User: A phenylalanine sits in a loop beside a glycine and a cysteine, at a site rich in lysine and arginine on small ribosomal subunit protein eS6 from Methanococcus maripaludis. How does this antibody Fv meet it?

Target: MAFKVVVSDTKTGKSYQFETESTALIGKKIGDEISGSVVELEGYKLKITGGSDKCGFAMRHDIHGAMKMRVLLKEGPGYNVKEKGLRRRKSLRGNTISKDVTLINTKVVEYGSAPLGGEPESTE

Starting Fv: VH: QVQLQESGPGLVKPSETLSLTCTVSGFSVSKSAWHWVRQAPGKGLEWLGVIGGEGMKDYNTPFTSRLTISVDTSKNQFSLKLSSVTAADTAVYYCARFEDLVIAHWGQGTLVTVSS VL: EIVLTQSPDFQSVTPKEKVTITCRASQSVLLSLHWYQQKPDQSPKLLIKHASTLASGIPSRFSGSGSGTDFTLTINSLEAEDAATYYCQQNFEYPYTFGQGTKLEIK

This is the structural model for those sequences.
């Protein structure tokens, strides 16, 4: 089980892709801060901004849980069962990282000593 | 060796339903996400929608009322139905496989003409 | 929805020259920007995934760069077989969208 972790540098506007097999990400939610050590960025703190599963369905910050569900709209008023439920049958994924999430987007909220881009720069 | 092949009628009358099938070989249709993309003659690429192996799906906004994408695991196929077609729906239709978070593998495409 | 604008729409180029095609997104797509090549009467072919990763079987003369809103496809030494239309595509969010395309022809 591997995650792609995108780290966005808020100072430069650039983004960088990392991979990790760390299970420490499971259970975290959009908005949570995590240690950059999960992608070997020691001293960094990252904030989870989003993610998607292997099929490309995005996490929603406003839906709680690790839910991967089709919303069945049979419970609405009986008359709207006949209508075009297509828009109300969208697949929804909640704000919590599970093993089904493949891509995790983050942004830097606290910098460590090593540069992000792999290009050594004067950081002293 | 994953192979994707579109099939269906090449000519559809206006107001009728365009129906296409994509046959998948060398890989289980239930284990990936599958896309339909079209290209009107001389025009660019237009994404139509996606279906996951568990039946999860999403459609491009202009097509939400006319488009249905479905999967048939027993035949290892997925399909597209587009209702109430007009000449504007004349295009080459491609089926494609999602892999490594990108649309990676495409069928050869099939031209569907909506005759006046 | 996210609009992708390519530049230029068309370019006539000399073999062996370096070619640069740009793609600008109307909002950040992070690294979820991909490049496709399409030759006449053929299916699109994936060239670059995730902004900069070369797809399997693609010659190293192709490269991609950028993140966020500004992306570049580069062909370092153009070959005759590179005459085609090139599209950028984002899958940061549904609906997925393509750029309008850039047609390259050989002088």
């Amino acid at each position: 089980m591997a995650f792609k972790v995108v780290v966005s540098d808020t100072k430069t506007g650039k983004s960088y892709q990392f991979e990790t097999e760390s299970t420490a990400l499971i259970g975290k939610k959009i908005g949570d801060e995590i240690s950059g050590s999960v992608v070997e960025l020691e001293g960094y703190k990252l904030k989870i901004t989003g993610g998607s599963d292997k099929c490309g369905f995005a996490m929603r910050h406003d839906i709680h849980g690790a839910m991967k569900m089709r919303v069945l709209l049979k419970e609405g008023p009986g008359y709207n069962v006949k209508e075009k439920g297509l828009r109300r049958r969208k697949s929804l994924r909640g704000n919590t990282i599970s093993k089904d999430v493949t891509l995790i987007n983050t942004k830097v909220v606290e910098y460590g000593s090593a540069p992000l881009g792999g290009e050594p720069e004067s950081t002293e | 060796q994953v192979q994707l092949q579109e099939s269906g009628p090449g000519l559809v009358k206006p107001s009728e339903t365009l129906s296409l099938t994509c046959t998948v070989s060398g890989f289980s249709v239930s284990k990936s996400a599958w896309h339909w993309v079209r290209q009107a003659p001389g025009k660019g690429l237009e994404w139509l929608g996606v279906i996951g192996g568990e039946g999860m799906k999403d459609y491009n906004t202009p097509f939400t009322s006319r488009l249905t994408i479905s999967v048939d695991t027993s035949k290892n196929q997925f399909s597209l139905k587009l209702s109430s077609v007009t000449a504007a729906d004349t295009a080459v239709y491609y089926c494609a496989r999602f892999e490594d978070l990108v649309i990676a593998h495409w069928g050869q495409g099939t031209l569907v003409t909506v005759s006046s | 929805e996210i609009v992708l604008t390519q530049s230029p729409d068309f370019q006539s180029v000399t073999p062996k020259e370096k070619v640069t095609i740009t793609c600008r997104a109307s909002q950040s797509v992070l690294l979820s920007l991909h490049w496709y090549q399409q030759k006449p009467d053929q299916s699109p072919k994936l060239l670059i995934k995730h902004a900069s990763t070369l797809a399997s079987g693609i010659p190293s003369r192709f490269s991609g760069s950028g993140s966020g809103t500004d992306f570049t496809l580069t062909i370092n030494s153009l070959e005759a077989e590179d005459a085609a239309t090139y599209y950028c595509q984002q899958n940061f969010e549904y609906p997925y969208t393509f750029g309008q395309g850039t047609k390259l022809e050989i002088k």

Reply: That phenylalanine is target F57. Numbering is sequential along each chain; antibody residues carry VH or VL, and unprefixed ones belong to the target. VH M56 and VL Y94 lie against F57, and VH F98 covers neighbouring K54, C55 and G56. VH L101, VL L30 and VL L31 rest on nearby strands. All structures and outcomes here come from computational prediction, with no experiment behind them. Each mutant is compared with the parent, the best design so far.

User: VH D58, in CDR-H2, only grazes F57 and K90. What does VH D58Y do?

Reply: Computed binding probably goes down, so the parent stays. The tyrosine reaches P77, G78 and K90, but the Fv shifts and VL Y94 loses its hydrogen bond to the C55 backbone. The ring may be too bulky for the original arrangement.

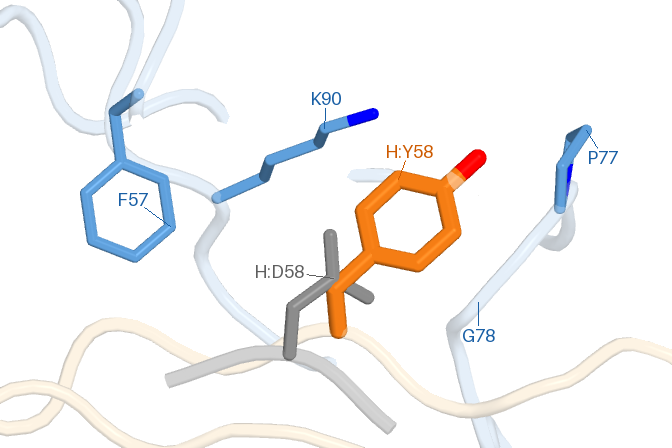
VH D58Y, with the old side chain gray, the new one orange, and target F57, P77, G78 and K90 blue. In every panel, a dashed line is a polar contact in that particular model; the description keeps to bonds found in a majority of the models.

User: VH D100, in CDR-H3, forms a salt bridge with K4. What about VH D100L?

Reply: This mutant is a far poorer predicted binder, with no reliable placement on the target. Leucine cannot pair with lysine, and losing an acid beside this basic surface is a likely cost.

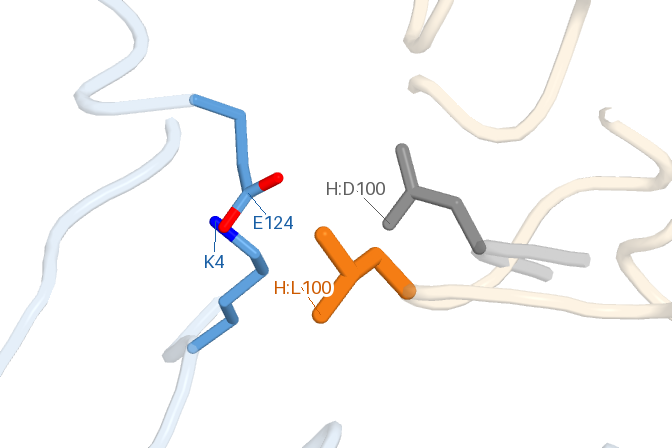
VH D100L with target K4 and E124.

User: VH L101 touches K4, K54, T102 and L103; VL L30 touches V6 and N105; VL Y94 meets C55, G56 and F57. How does VH L101H with VL L30N/Y94W fare?

Reply: Computed binding is about unchanged, and the parent is kept. The histidine hydrogen-bonds to T102, the asparagine to N105, and the tryptophan to the G56 backbone. New polar contacts may offset the lost hydrophobic packing.

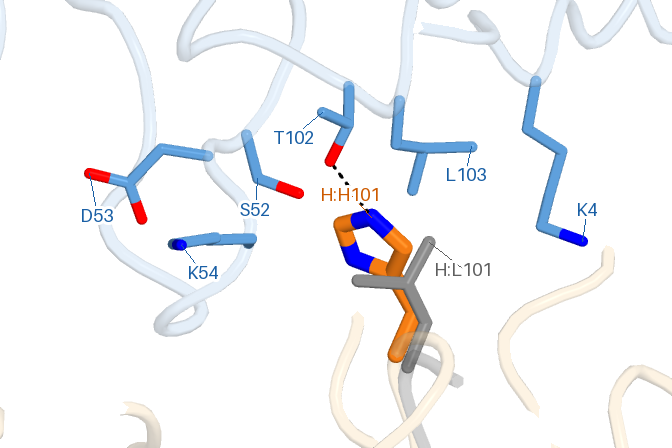
VH L101H among target K4, K54, T102 and L103.

User: And VH M56F/F98Y with VL Y94G? The methionine lies against F57, K68 and S91, and both old rings contact the loop from K54 to F57.

Reply: Computed binding goes up, making this the parent. VH F56 adds M69 and R70 to the methionine's partners, VH Y98 keeps the same neighbours, and VL G94 makes no lasting contact. VL T53 gains a hydrogen bond to Q17, while VH D100 loses its salt bridge, so that pairing seems dispensable here. Broader packing by VH F56 may help, but this mutant cannot apportion credit.

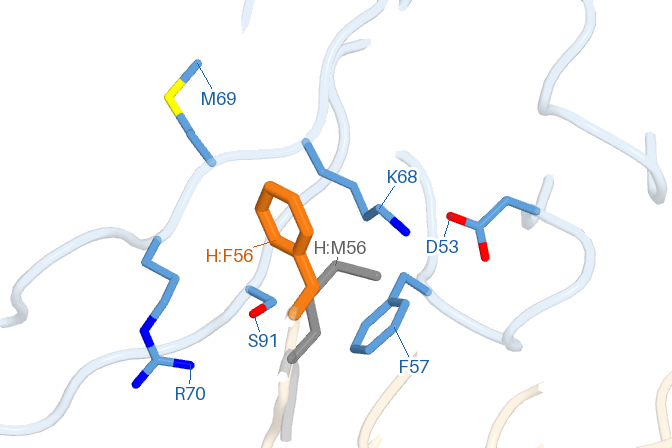
VH M56F amid target F57, K68, M69, R70 and S91.

User: The VH K57 backbone bonds to S91, VH Y98 covers K54 to G56, and VL L30 meets V6 and N105. What follows from VH K57T/Y98F with VL L30V?

Reply: The set is predicted to destabilize the complex and is dropped. Both VH positions keep their contacts, but the valine only brushes V6, S8, S15 and N105. It may be too short to reach these strands well.

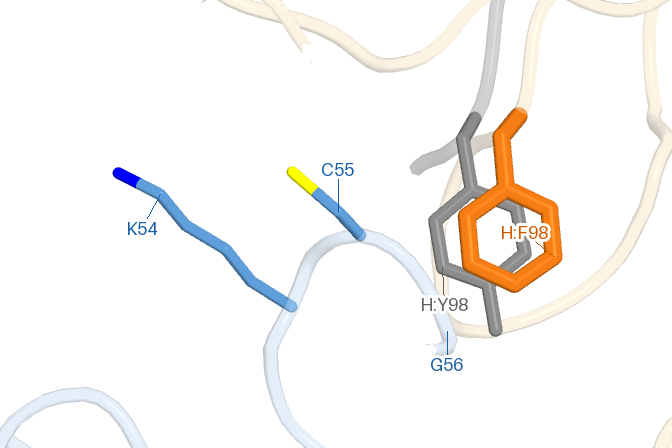
VH Y98F beside target K54, C55 and G56.

User: VH F56 sits in the F57 patch, VL L30 on V6 and N105, and VL L31 on V6, S15, Y16 and Q17. What about VH F56M with VL L30S/L31Q?

Reply: Computed binding goes down sharply, and no dependable pose emerges. Making both CDR-L1 leucines polar while removing the ring plausibly weakens separate anchors at once.

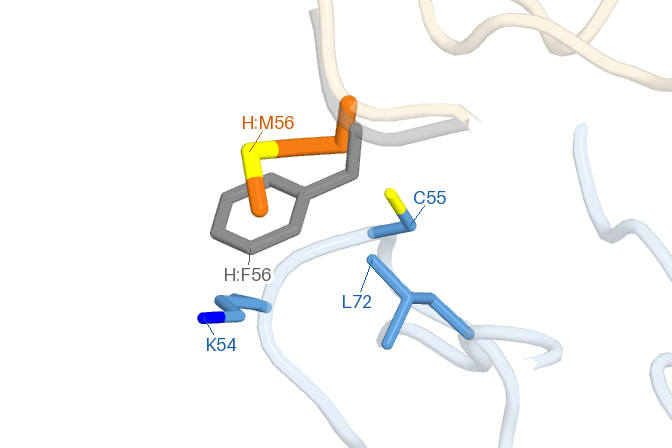
VH F56M, with the parent laid onto the new pose, near target K54, C55 and L72.

User: VH V102 has no lasting contact, unlike VH F56 in its patch and VH K57 at S91. How does VH F56L/K57T/V102T compare?

Reply: It is probably a poorer predicted binder. The leucine keeps K68 and S91 but misses F57, M69 and R70, while the threonines behave like the residues they replace. Reduced coverage of the patch is the likeliest cause.

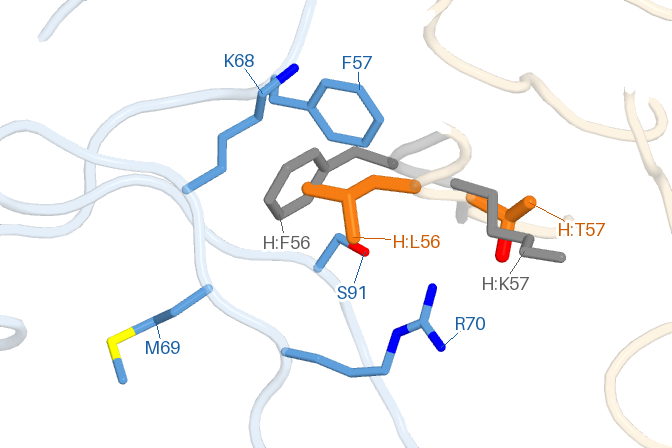
VH F56L/K57T with target F57, K68, M69, R70 and S91.

User: What does VH F56M do alone, given the ring's contacts with F57, K68, M69, R70 and S91?

Reply: Computed binding goes down, so phenylalanine stays. Methionine reaches the same residues, which suggests that shape matters: a flat, rigid ring may fit better against F57 and the long stems of K68 and R70. This supports a role for VH M56F in the earlier gain.

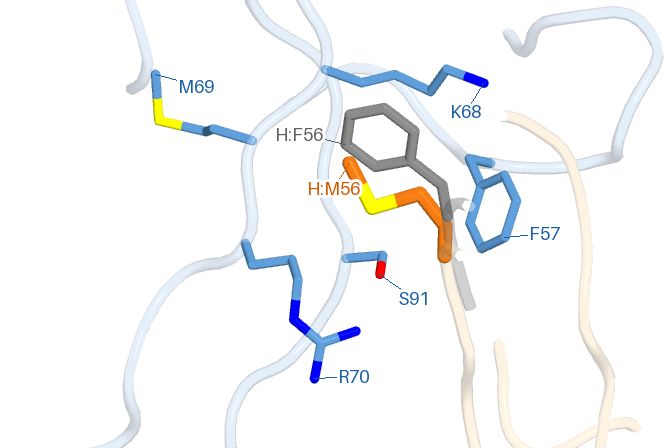
VH F56M against target F57, K68, M69, R70 and S91.

User: And VH K57T alone, where the lysine bonds to S91 through its backbone?

Reply: Computed binding holds about level, and the parent stays. The backbone bond survives, as it needs no particular side chain. Threonine adds a hydrogen bond to R70, without evident net benefit.

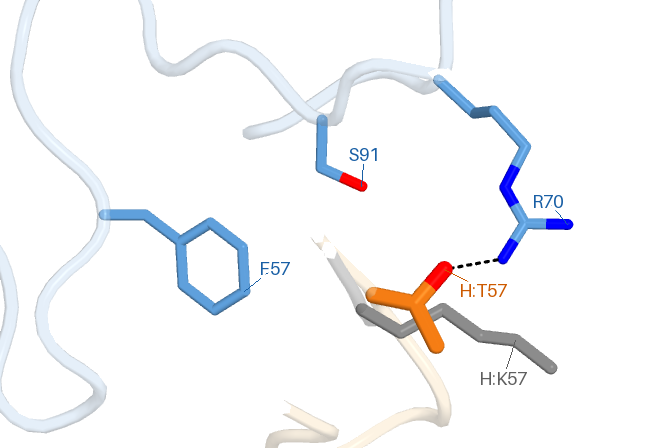
VH K57T near target F57, R70 and S91.

User: In this parent, VH D58 contacts F57, K90 and S91 and bonds to the S91 backbone. What happens with VH D58K?

Reply: It is predicted to destabilize the complex severely, leaving the pose uncertain. The reversal puts a positive charge beside K90 on an already basic surface, so repulsion is a reasonable inference.

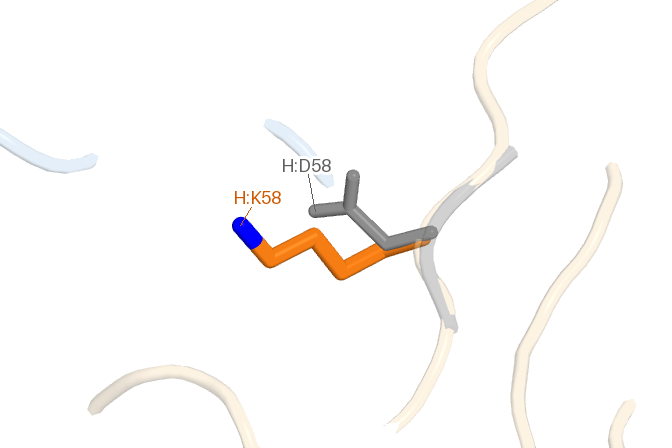
VH D58K, with the parent laid onto the new pose and no target residue close enough to draw.

User: VL H50, in CDR-L2, lightly brushes K4 and Q17. What about VL H50G?

Reply: The mutant is a poorer predicted binder. Glycine makes no stable contact, and nearby VL T53 loses its bond to Q17. The histidine may support this edge of the interface, or glycine may loosen the loop.

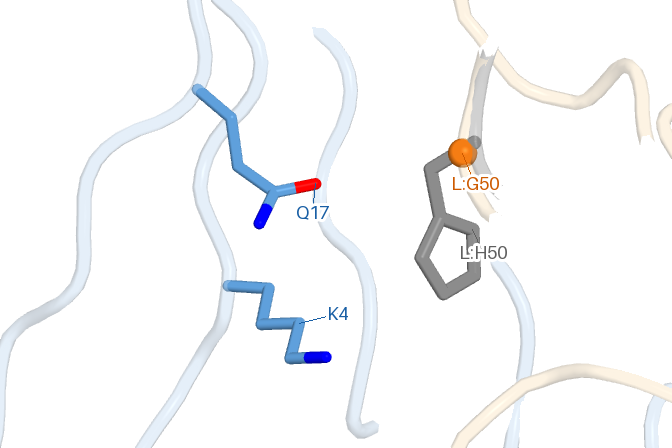
VL H50G with target K4 and Q17.

User: VH K57 has its backbone bond to S91, VH E99 has no steady partner, and VL Y96 bonds to the G56 backbone. How does VH K57T/E99D with VL Y96W fare?

Reply: It is predicted to stabilize the complex and becomes the parent. Tryptophan lies against G56 in place of the hydrogen bond, and contacts at the VH positions are unchanged. Glycine leaves backbone exposed, which may suit a broad ring. Since VH K57T alone is neutral, VL Y96W or an indirect effect of VH E99D seems more likely responsible.

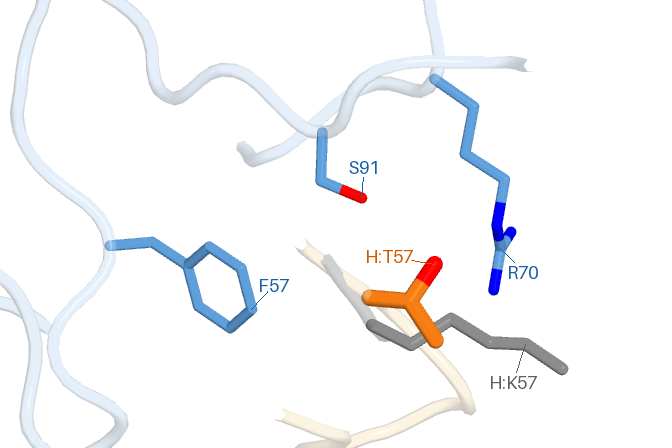
VH K57T alongside target F57, R70 and S91.

User: VH L101 now touches K4 and L103, VL L31 spans V6 and S15 to Q17, and VL T53 bonds to Q17. What comes of VH L101F with VL L31N/T53I?

Reply: Computed binding goes down steeply, with no trustworthy structure to inspect. Crowding by the phenylalanine, weaker packing by the asparagine and isoleucine's lack of a hydroxyl could each contribute.

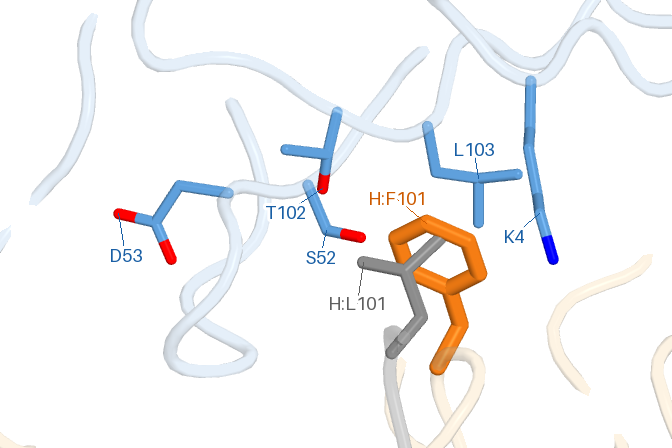
VH L101F among target K4, S52, D53, T102 and L103.

User: VH T57 bonds to S91, VH Y59 leans on R88, and VL T53 bonds to Q17. What about VH T57Q/Y59E with VL T53L?

Reply: Predicted binding is much the same, so the parent remains. Glutamine keeps the backbone bond, glutamate forms a salt bridge with R88, and leucine only skims Q17. Gains and losses may cancel, or these contacts may matter little.

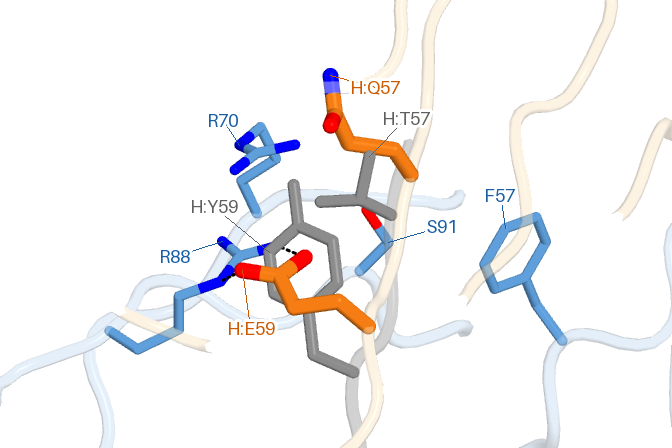
VH T57Q/Y59E with target F57, R70, R88 and S91.

User: VH E54, in CDR-H2, makes only glancing contact with R70 in this parent. What does VH E54D do?

Reply: It gives a better predicted binder, which becomes the parent. Aspartate forms a salt bridge with K68, a pairing glutamate makes in the starting Fv but lacks in its own current setting. The charge is the same, so the shorter side chain probably positions it better.

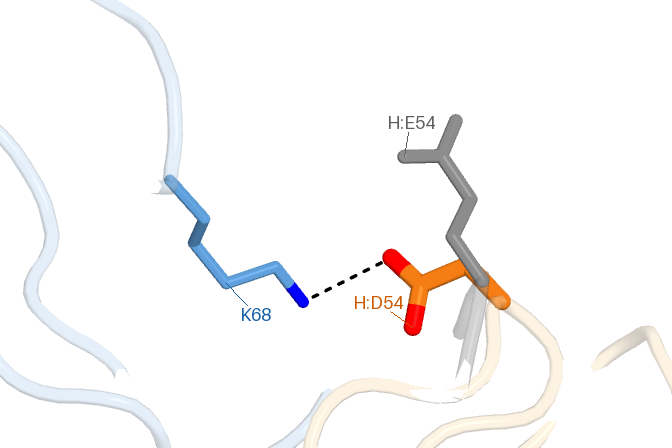
VH E54D beside target K68.

User: VH Y98 covers K54, C55 and G56. How does VH Y98F fare alone?

Reply: Computed binding hardly moves, and tyrosine is retained. Phenylalanine covers the same residues, so the hydroxyl appears unnecessary. With VH K57T also neutral, VL L30V becomes the main suspect in the mutant combining them, although the parents differ.

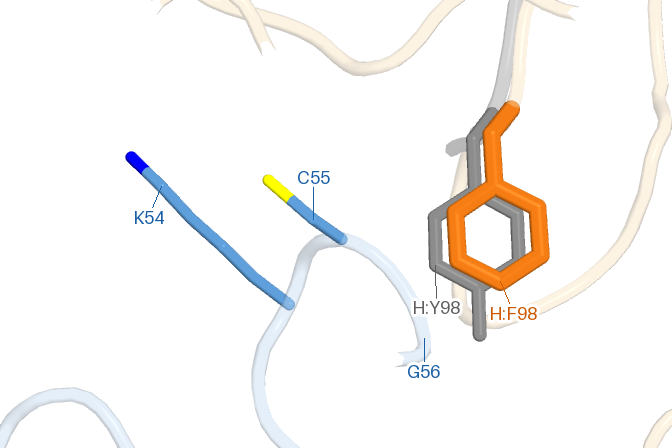
VH Y98F against target K54, C55 and G56.

User: VH F56 fills the F57 patch, VH L101 meets K4 and L103, and VL L30 meets V6 and N105. What about VH F56I/L101H with VL L30Q?

Reply: This is a much poorer predicted binder, and its placement is unresolved. An earlier combination tolerates VH L101H and a polar residue at VL 30, so suspicion falls on the branched isoleucine replacing the ring, though nothing isolates it.

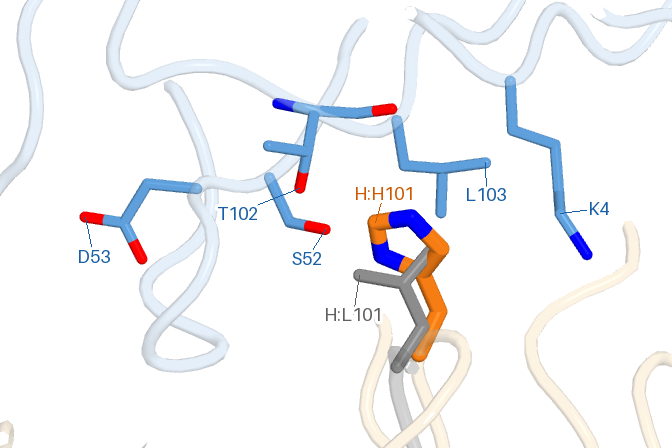
VH L101H near target K4, S52, D53, T102 and L103.

User: And VH F56M/Y98F with VL W96Y, where the old rings cover the F57 patch, K54 to G56, and G56 respectively?

Reply: Computed binding goes down, and the parent stands. Both VH positions keep their partners, while the tyrosine returns to bonding with the G56 backbone. The result fits the cost of VH F56M alone, so any share from VL W96Y is unclear.

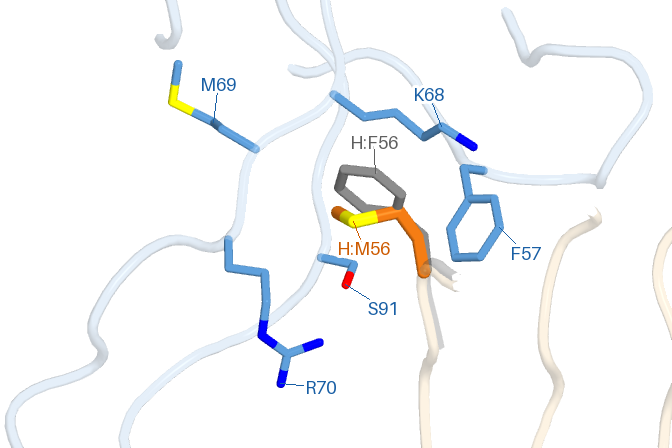
VH F56M surrounded by target F57, K68, M69, R70 and S91.

User: Which design comes out best overall?

Reply: The one carrying VH E54D/M56F/K57T/F98Y/E99D and VL Y94G/Y96W. It is a far better predicted binder than the start, with a confidently modelled interface.

Its sequence: VH: QVQLQESGPGLVKPSETLSLTCTVSGFSVSKSAWHWVRQAPGKGLEWLGVIGGDGFTDYNTPFTSRLTISVDTSKNQFSLKLSSVTAADTAVYYCARYDDLVIAHWGQGTLVTVSS VL: EIVLTQSPDFQSVTPKEKVTITCRASQSVLLSLHWYQQKPDQSPKLLIKHASTLASGIPSRFSGSGSGTDFTLTINSLEAEDAATYYCQQNFEGPWTFGQGTKLEIK

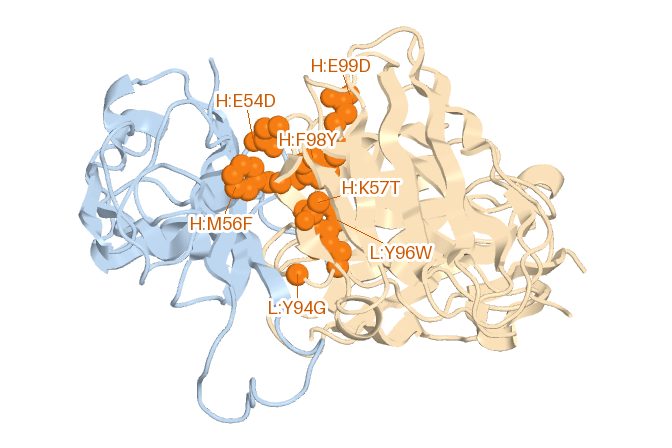
The whole final complex, with the target pale blue, the Fv pale orange, and side chains that differ from the start as orange spheres.

User: What does this target want from a binder?

Reply: The predictions favor phenylalanine at VH 56, against F57, K68, M69, R70 and S91, flanked by short acids: VH D54 for K68 and VH D58 near K90. Over the K54 to G56 loop, either phenylalanine or tyrosine serves at VH 98. Tryptophan at VL 96 belongs to a favored combination, though its own contribution is unproven.

On the strands, the favored design keeps leucines at VH 101, VL 30 and VL 31, with the caveat that these change only alongside other mutations. VH 57 works mainly through its backbone and accepts varied side chains.

The predictions argue against a positive charge, and probably a bulky ring, at VH 58, and against giving up the ring at VH 56. They also disfavor leucine in place of VH D100 and glycine in place of VL H50, so a residue with few modelled contacts can still be worth keeping.